# A nanobody against a Bacillota mRNA interferase

The starting design was a 124-residue nanobody set against the strands, short helix and adjoining loops of an mRNA interferase from Bacillota.

Target sequence: MMIKRGDVYYADLAGVKGSEQGGIRPVVVVQNDKGNRYSKTIIVAPISKKMSKPPIPTHVIFSNSALSYVSMILCEQLRTIDKSRLGQWICTLDKKTMEKIDHAIMVSLSL

Starting nanobody: EVQLVESGGGLVQPGGSLRLSCAASGFTFSHYLMSWVRQAPGKGLEWIGRINVFGYTDYNPSLESLVTISRDNSKNTLYLQMNSLRAEDTATYYCARDKPGNILSRSPDGLDVWGQGTTVTVSS

This is the structural model for those sequences.
């Protein structure tokens, strides 16, 4: 099974400080598929439970039946992780959600 | 129907090697982390190791030199290779599926589906 852009996995995001998203949590793969195939690392955005706090432009809201809560993708907290940090596959995001993620990443990086 | 079926157990001489197989069915095998656990007669469960969806392994440090875990996602099969076996390795060996989100636990408590086990006896 090959990692694809838009796949959501559990991942171990240990080694964080302060407001960085850490712990075992869902992540979405945002790295291009050539990188996903050939690199030992992948670039991911962490996923958290949607809270009452208003989202910012780098947040993408989504729902999927494989997660028990309305979720928020934190495109301002992009992280490179080793593939050994990946756990179970959860789902693959649809095209519309990935287009919103593309835009949120551009906002995060001023592109 | 989610099932795990171990095979390959039996009698082996000290110093010998054995490869156990675990056939998985009823779920998408390639999406799950998988573990091996053993239970020696009269003893508790001992977690052996785990393999993630991409083949990266995490072993019980006390068994790391004895075992190699591998998987073949095209055959829905998990493997345990054991080398240099001793009498203390006599046990029932279980294939198990890790609970979703269990990446780090090195204990049987993190496992949600179990096979029936296959018995390995190391004796002259």
């Amino acid at each position: 099974m090959m990692i694809k852009r838009g796949d959501v996995y559990y991942a171990d995001l240990a080694g964080v400080k302060g407001s960085e998203q850490g712990g075992i949590r869902p992540v979405v793969v945002v790295q291009n598929d050539k990188g996903n195939r050939y690199s030992k690392t992948i670039i991911v955005a962490p996923i958290s439970k949607k809270m009452s706090k208003p989202p910012i432009p780098t947040h993408v809201i989504f729902s999927n039946s494989a997660l028990s809560y309305v979720s928020m993708i934190l495109c301002e907290q992009l992280r490179t992780i080793d593939k050994s940090r990946l756990g179970q596959w959860i789902c693959t995001l649809d095209k519309k959600t990935m287009e919103k993620i593309d835009h949120a990443i551009m906002v995060s990086l001023s592109l | 129907e989610v099932q795990l079926v171990e095979s390959g157990g039996g009698l082996v001489q000290p110093g010998g090697s054995l490869r156990l197989s675990c056939a998985a069915s009823g779920f998408t095998f390639s999406h799950y982390l998988m573990s091996w656990v053993r239970q020696a007669p009269g003893k508790g469960l001992e977690w052996i190791g785990r393999i993630n969806v991409f083949g990266y392994t995490d072993y019980n440090p006390s068994l790391e030199s004895l075992v190699t875990i591998s998987r073949d996602n095209s055959k829905n099969t998990l493997y345990l290779q054991m080398n240099s076996l001793r009498a203390e390795d006599t046990a029932t060996y279980y294939c198990a599926r890790d609970k979703p989100g269990n990446i780090l636990s090195r204990s049987p408590d993190g496992l949600d589906v179990w096979g029936q086990g296959t018995t390995v006896t190391v004796s002259s």

Residues are numbered sequentially along each chain, without an antibody scheme, and all mutations belong to the nanobody. Every structure and change in binding described here was predicted, and none was measured.

All three binding loops met the target. In CDR1, His31 lay against target Trp89 and shared a backbone-to-backbone hydrogen bond with it, Tyr32 touched target Gln88, and Leu33 covered target Gly87 and Gln88. In CDR2, Asn52 hydrogen-bonded to the backbone of target Leu86, Phe54 met target Ile3, Tyr9 and Leu86, and Tyr56 rested on the target helix at Lys83 and Ser84. In CDR3, Pro100 touched target Gln88, while Ile103 and Leu104 reached the strands around target Asp12 and Ile24. This design was the first parent, the best so far against which a candidate was judged.

## Candidate 1

The mutations p.Tyr32Thr and p.Asn52His were predicted to weaken binding greatly. No reliable placement of the candidate emerged, so its contacts were unknown. Threonine may have been too short to reach target Gln88 as tyrosine had, and a histidine ring may not have reproduced the hydrogen bond to the backbone of target Leu86.

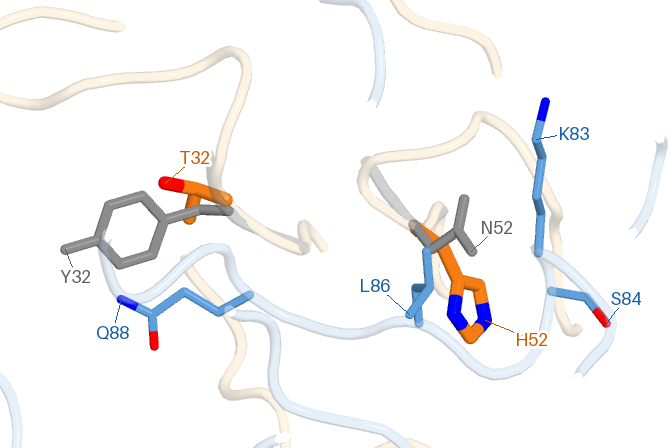
The mutations p.Asn52His and p.Tyr32Thr, overlaid on the parent's pose, with old side chains in gray, new ones in orange and target Lys83, Ser84, Leu86 and Gln88 in blue. Here and below, any dashes link polar atoms that lie close in one sampled model; the text follows the consensus of the predictions, so the two can differ.

## Candidate 2

With p.His31Val and p.Gly101Asn, predicted affinity was much lower. The complex could not be modelled with confidence. Valine offered no ring to lay against target Trp89, and asparagine added a side chain where glycine had skimmed target Tyr10, Ile24 and Gln88, possibly crowding the site or reshaping CDR3.

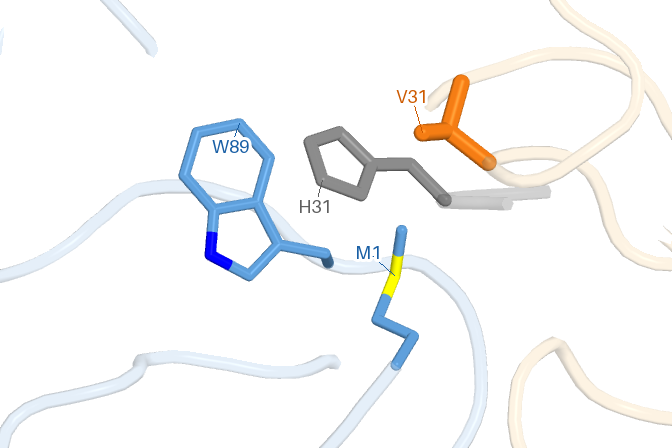
The p.His31Val site beside target Met1 and Trp89.

## Candidate 3

The candidate carrying p.Gly101Leu and p.Leu104Glu was expected to be a far weaker binder. Its position on the target was uncertain. In the parent, Leu104 had lain on target Asp12 and Ile24, so glutamate there would probably face a like charge and a hydrocarbon surface. Leucine at 101 may also have needed more room than glycine left.

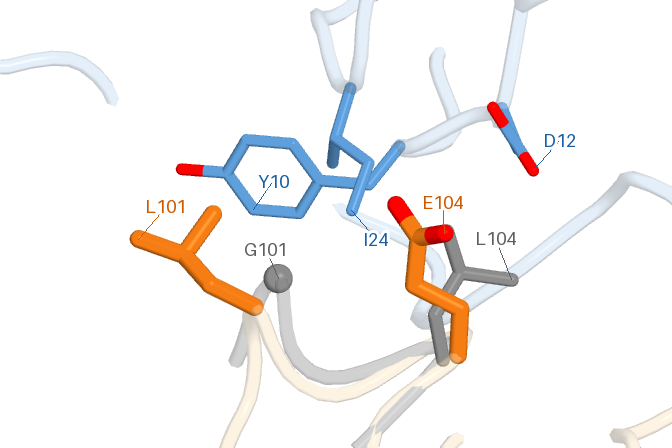
The mutations p.Leu104Glu and p.Gly101Leu with target Tyr10, Asp12 and Ile24.

## Candidate 4

Combining p.Asn52Tyr with p.Ile103Val decreased predicted affinity sharply and left no dependable model of the complex. Ile103 had nestled among target Tyr10, Ala11, Asp12, Ile24 and Gly87, a space that valine, one carbon smaller, might fill less well. Tyrosine at 52 was probably too large to keep asparagine's bond to target Leu86.

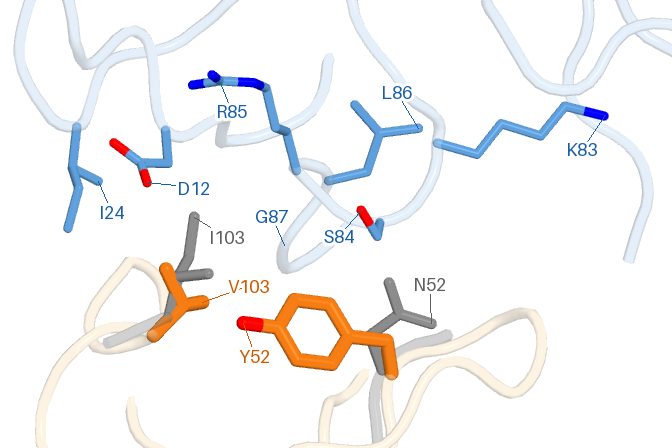
The mutations p.Ile103Val and p.Asn52Tyr, overlaid on the parent's pose, near target Asp12, Ile24 and Lys83 through Gly87.

## Candidate 5

After p.Leu33Asn and p.Pro100Ile, the nanobody was predicted to bind more weakly. Both original residues had touched target Gln88, and Leu33 had also covered target Gly87. The new contacts could not be established, but asparagine plausibly gave poorer nonpolar cover, and losing proline may have loosened CDR3.

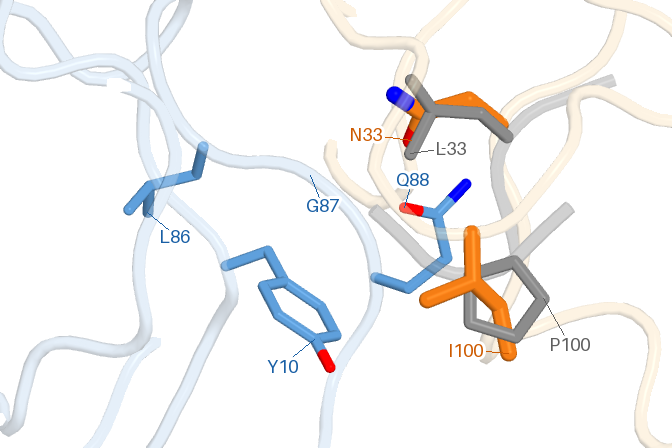
The mutations p.Leu33Asn and p.Pro100Ile beside target Tyr10, Leu86, Gly87 and Gln88.

## Candidate 6

Predicted affinity was far lower with p.His31Phe and p.Tyr56Arg, and no trustworthy arrangement was found. Phenylalanine kept a ring available for target Trp89 but lacked histidine's polar nitrogens. Arginine replaced the aromatic face that had rested on target Lys83 and Ser84, and its positive charge may have been unwelcome beside that lysine.

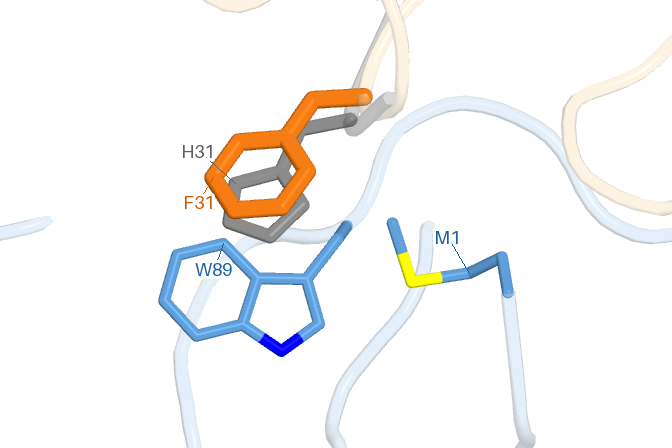
The p.His31Phe site with target Met1 and Trp89.

## Candidate 7

The pair p.Ser30Asp and p.Leu104Ile left predicted affinity essentially unchanged. Asp30 settled against target Met1, which serine had only brushed, and the nanobody's Val53 gained contact there too. Ile104 kept target Ile24 but lost target Asp12. The gains and loss may have cancelled, or each may have mattered little. Neither mutation was kept.

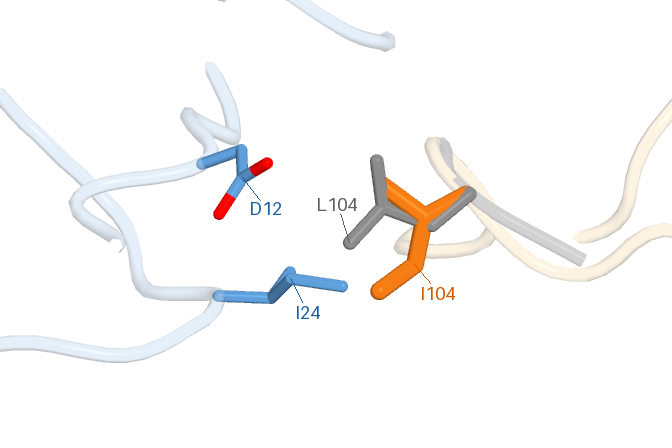
The p.Leu104Ile site beside target Asp12 and Ile24.

## Candidate 8

Introducing p.Val53Phe and p.Ile103Trp was predicted to weaken binding severely. The candidate could not be placed reliably. Val53 had only grazed target Tyr9 and Gly87, whereas Ile103 was already closely surrounded by the target's strands. Either large ring could have held the surfaces apart.

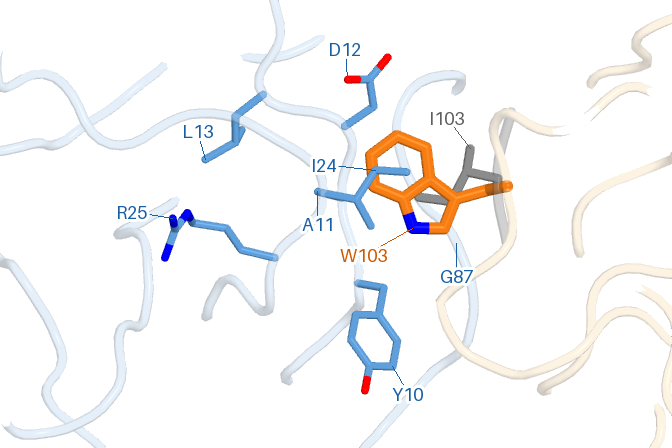
The mutation p.Ile103Trp, overlaid on the parent's pose, among target Tyr10 through Leu13, Ile24, Arg25 and Gly87.

## Candidate 9

With p.Asn52Trp, p.Tyr56Ser and p.Ile103Val, the candidate was expected to be a weaker binder. Its binding geometry remained unresolved. Tryptophan probably disturbed the hydrogen bond to target Leu86, while serine and valine offered less surface to the target's helix and strands, respectively.

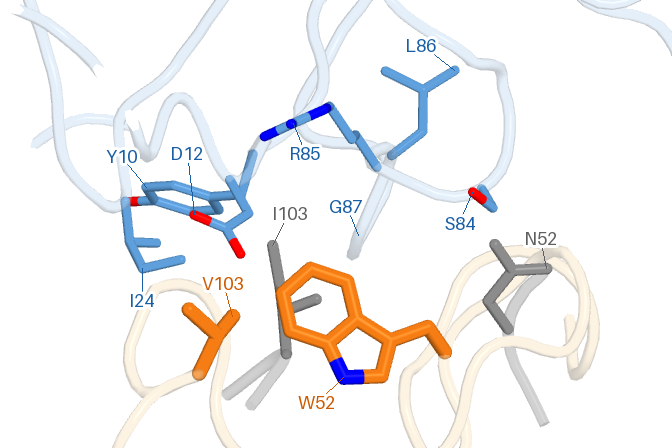
The mutations p.Asn52Trp and p.Ile103Val with target Tyr10, Asp12, Ile24 and Ser84 through Gly87.

## Candidate 10

Together, p.Leu33Asn, p.Asn52Leu and p.Phe54Gln produced a large decrease in predicted affinity, with no credible bound structure. Leucine's side chain could not replace the hydrogen bond from Asn52 to target Leu86. The other mutations put polar amides where hydrophobic groups had met target Gly87 and the patch around target Ile3, but the effects could not be separated.

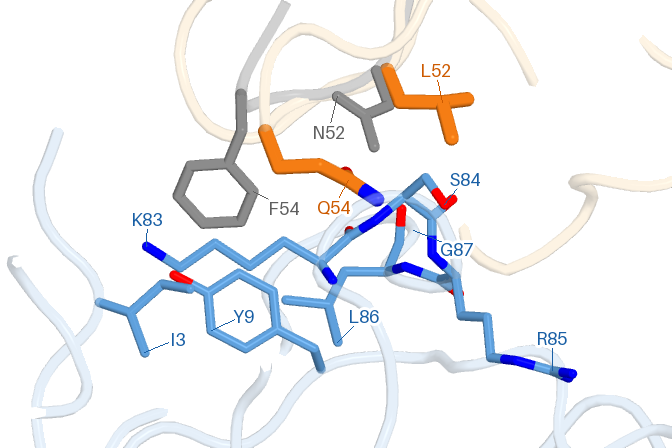
The mutations p.Phe54Gln and p.Asn52Leu, overlaid on the parent's pose, near target Ile3, Tyr9 and Lys83 through Gly87.

## Candidate 11

The nanobody bearing p.His31Val and p.Pro100Met was predicted to bind much more weakly. Its contacts were too uncertain to read. Valine again removed the ring beside target Trp89, and flexible methionine replaced the rigid proline at target Gln88. Both candidates with Val31 had fared poorly, though each carried another mutation.

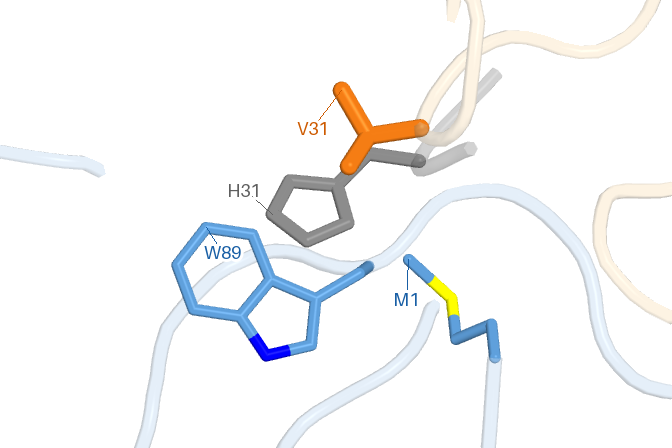
Target Met1 and Trp89 around the p.His31Val site.

## Candidate 12

With p.Ser30Glu, p.His31Arg and p.Asn52Lys, predicted affinity increased. Glu30 and the unchanged Val53 both came to lie against target Met1. Arg31 stayed on target Trp89 but lost the backbone hydrogen bond. Lys52 bonded to the backbone of target Ser84 in place of Leu86.

Target Ser84 lay near the end of the short helix, where exposed carbonyl oxygens often suit a positive donor on a flexible arm. That may have helped, although lysine was not tested alone. This candidate became the parent.

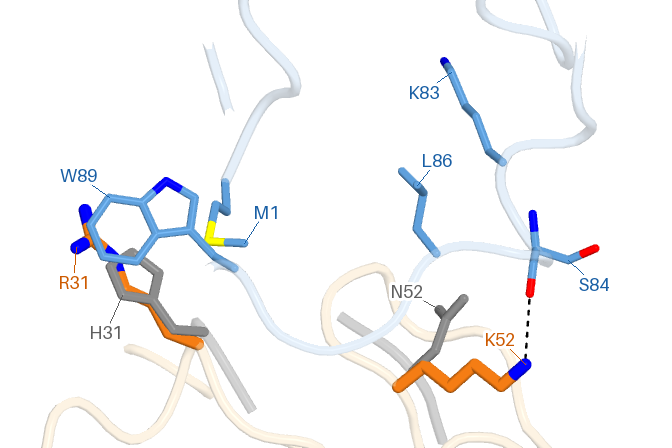
The mutations p.His31Arg and p.Asn52Lys with target Met1, Lys83, Ser84, Leu86 and Trp89.

## Candidate 13

Adding p.Tyr32His and p.Asp109Ser was predicted to strengthen binding. His32 lay against target Gln88 as tyrosine had, and Val53 gained contact with target Gly87. Position 109 made no lasting contact before or after. A smaller ring or the removal of a negative charge may have let the loops settle differently, but the contacts gave no clear explanation. Both mutations were carried forward.

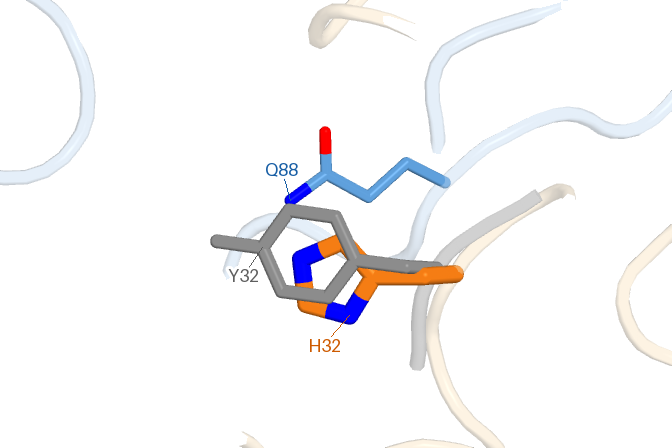
The p.Tyr32His site beside target Gln88.

## Candidate 14

The candidate with p.Arg31His and p.Phe54Gln was expected to be a stronger binder. The restored His31 regained its backbone hydrogen bond with target Trp89 and lay against both that residue and target Met1. Gln54 kept only target Ile3, whereas the parent's phenylalanine had also reached target Met1, Tyr9 and Leu86. Glu30 largely withdrew from target Met1.

The recovered bond may have outweighed the lost packing, or glutamine may have suited this setting. Its presence here suggested that Gln54 alone did not explain candidate 10, although the parents differed. This design became the new parent.

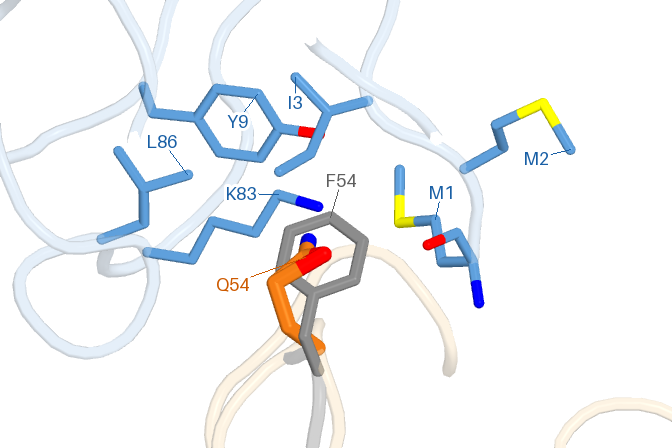
The p.Phe54Gln site with target Met1, Met2, Ile3, Tyr9, Lys83 and Leu86.

## Candidate 15

For p.Leu33Tyr with p.Tyr56His, predicted affinity was much lower than the parent's, and the docking was unreliable. Leu33 had lain over target Gly87 and Gln88, where glycine's lack of a side chain allows close approach, so tyrosine may have been too bulky. Histidine offered a smaller ring to target Lys83 and Ser84.

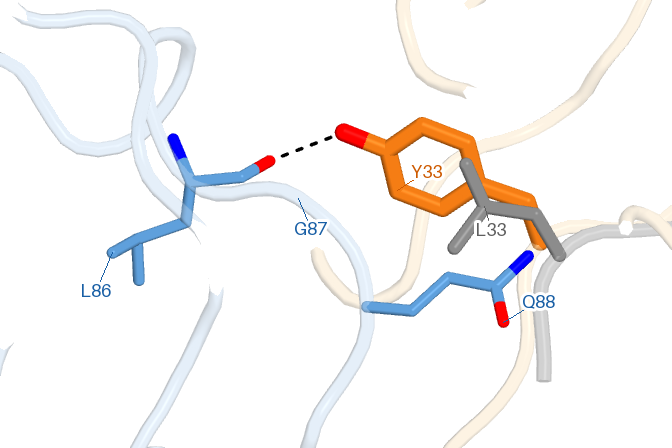
The p.Leu33Tyr site beside target Leu86, Gly87 and Gln88.

## Candidate 16

The mutations p.Leu33Glu and p.Gly101Leu gave a nanobody predicted to bind far more weakly, with no well-defined orientation. Glutamate risked burying an unpaired charge against target Gly87 and Gln88. As in candidate 3, leucine added bulk where Gly101 had passed lightly by target Tyr10, Ile24 and Gln88.

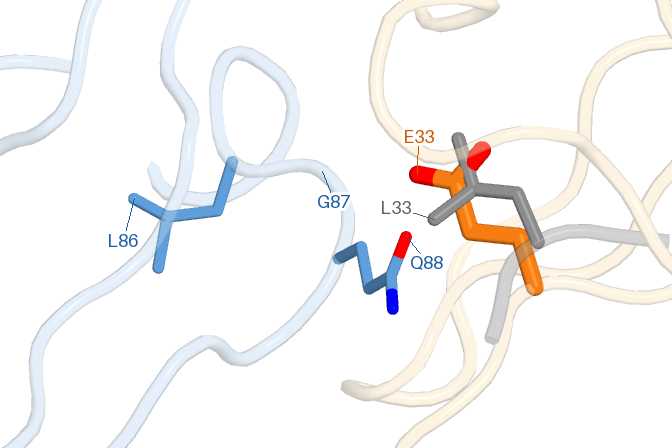
Target Leu86, Gly87 and Gln88 around the p.Leu33Glu site.

## Candidate 17

With p.Glu30Val, p.His32Ala and p.Ile103Ser, predicted affinity decreased steeply. Val30 made fuller contact with target Met1, but Ala32 lost histidine's light touch on target Gln88. Ser103 gave up isoleucine's contacts with target Tyr10, Ala11, Asp12 and Ile24 and merely brushed target Gly87 and Gln88. The backbone bond between the nanobody's His31 and target Trp89 also disappeared. Loss of the hydrophobic anchor at 103 was a likely contributor, though the disturbance in CDR1 could have mattered too.

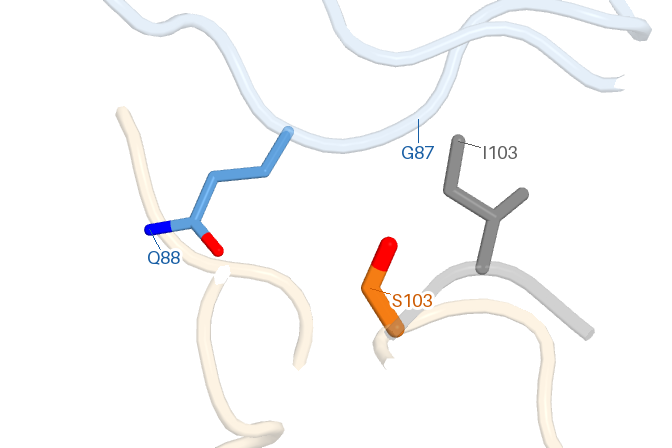
The p.Ile103Ser site near target Gly87 and Gln88, with the parent overlaid on the candidate's pose.

## Candidate 18

A candidate combining p.His31Thr, p.Val53Asn and p.Gln54Phe was expected to be a much weaker binder. Its interface could not be defined. Threonine removed the ring that had met target Met1 and Trp89, and asparagine put a polar group where Val53 now rested on target Tyr9. Phenylalanine had been accommodated near target Ile3 in earlier parents, which made the other two mutations the likelier causes.

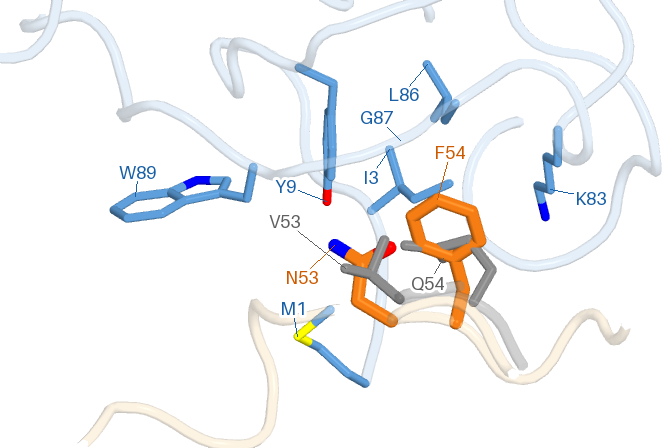
The mutations p.Gln54Phe and p.Val53Asn among target residues including Met1, Ile3, Tyr9 and Leu86.

## Candidate 19

The pair p.His32Tyr and p.Asp98Glu was predicted to weaken binding. Tyr32 made fuller contact with target Gln88 than histidine had, while Glu98 lost aspartate's faint contact with it. More packing at 32 was therefore no guarantee of higher predicted affinity. The result agreed with candidate 13 in suggesting a preference for histidine, but neither comparison isolated it. The parent was retained.

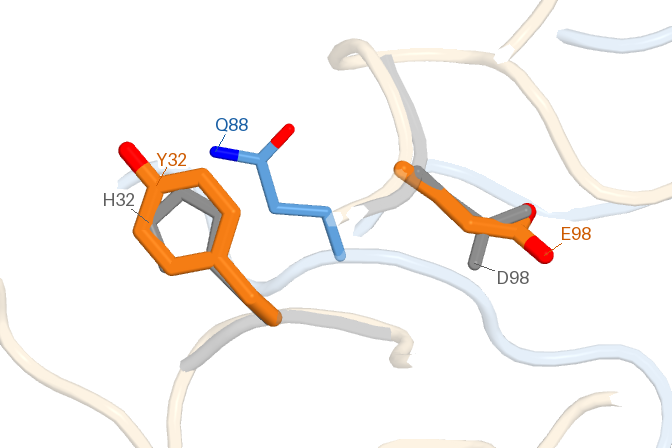
The mutations p.His32Tyr and p.Asp98Glu beside target Gln88.

## The best design and what the target favored

Candidate 14 was the best overall and was predicted to bind far more tightly than the starting design, with a confidently modelled interface. It carried p.Ser30Glu, p.Tyr32His, p.Asn52Lys, p.Phe54Gln and p.Asp109Ser, with position 31 back at histidine.

Final nanobody: EVQLVESGGGLVQPGGSLRLSCAASGFTFEHHLMSWVRQAPGKGLEWIGRIKVQGYTDYNPSLESLVTISRDNSKNTLYLQMNSLRAEDTATYYCARDKPGNILSRSPSGLDVWGQGTTVTVSS

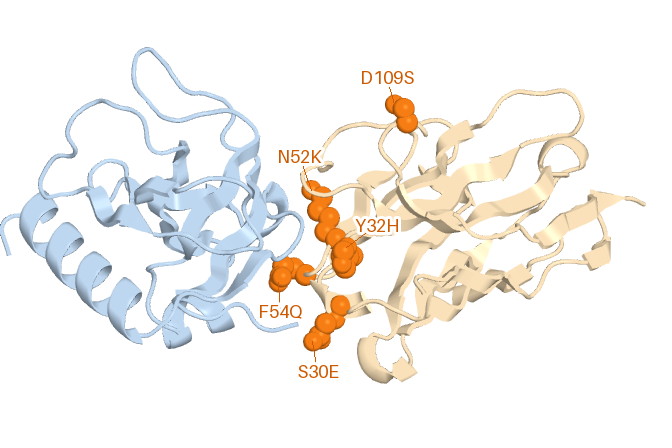
The whole final complex, with the target in pale blue, the nanobody in pale orange and side chains that differ from the start as orange spheres.

The predictions favored a binder that followed the target from Lys83 to Trp89 while covering the neighboring strands. Along that stretch, the favored arrangement had His31 ring-packed and backbone-bonded to target Trp89, nonpolar Leu33 and Pro100 at target Gln88, a long, flexible Lys52 donating to the backbone of target Ser84, and aromatic Tyr56 on the helix. On the strands it had aliphatic side chains of moderate size: Ile103 as the broadest contact, Leu104 beside it and Val53 on target Tyr9. Position 54 did not need a ring to meet target Ile3, and extra contact at 30 or 32 did not reliably raise predicted affinity.

Because mutations always came in groups, the warnings remain inferences. The predictions disfavored candidates that shrank or enlarged Ile103, made Leu33 polar, charged or aromatic, replaced Pro100 or Gly101, or removed Tyr56. They also argued against valine or threonine at 31, a ring or leucine at 52, and an acid at 104 facing target Asp12.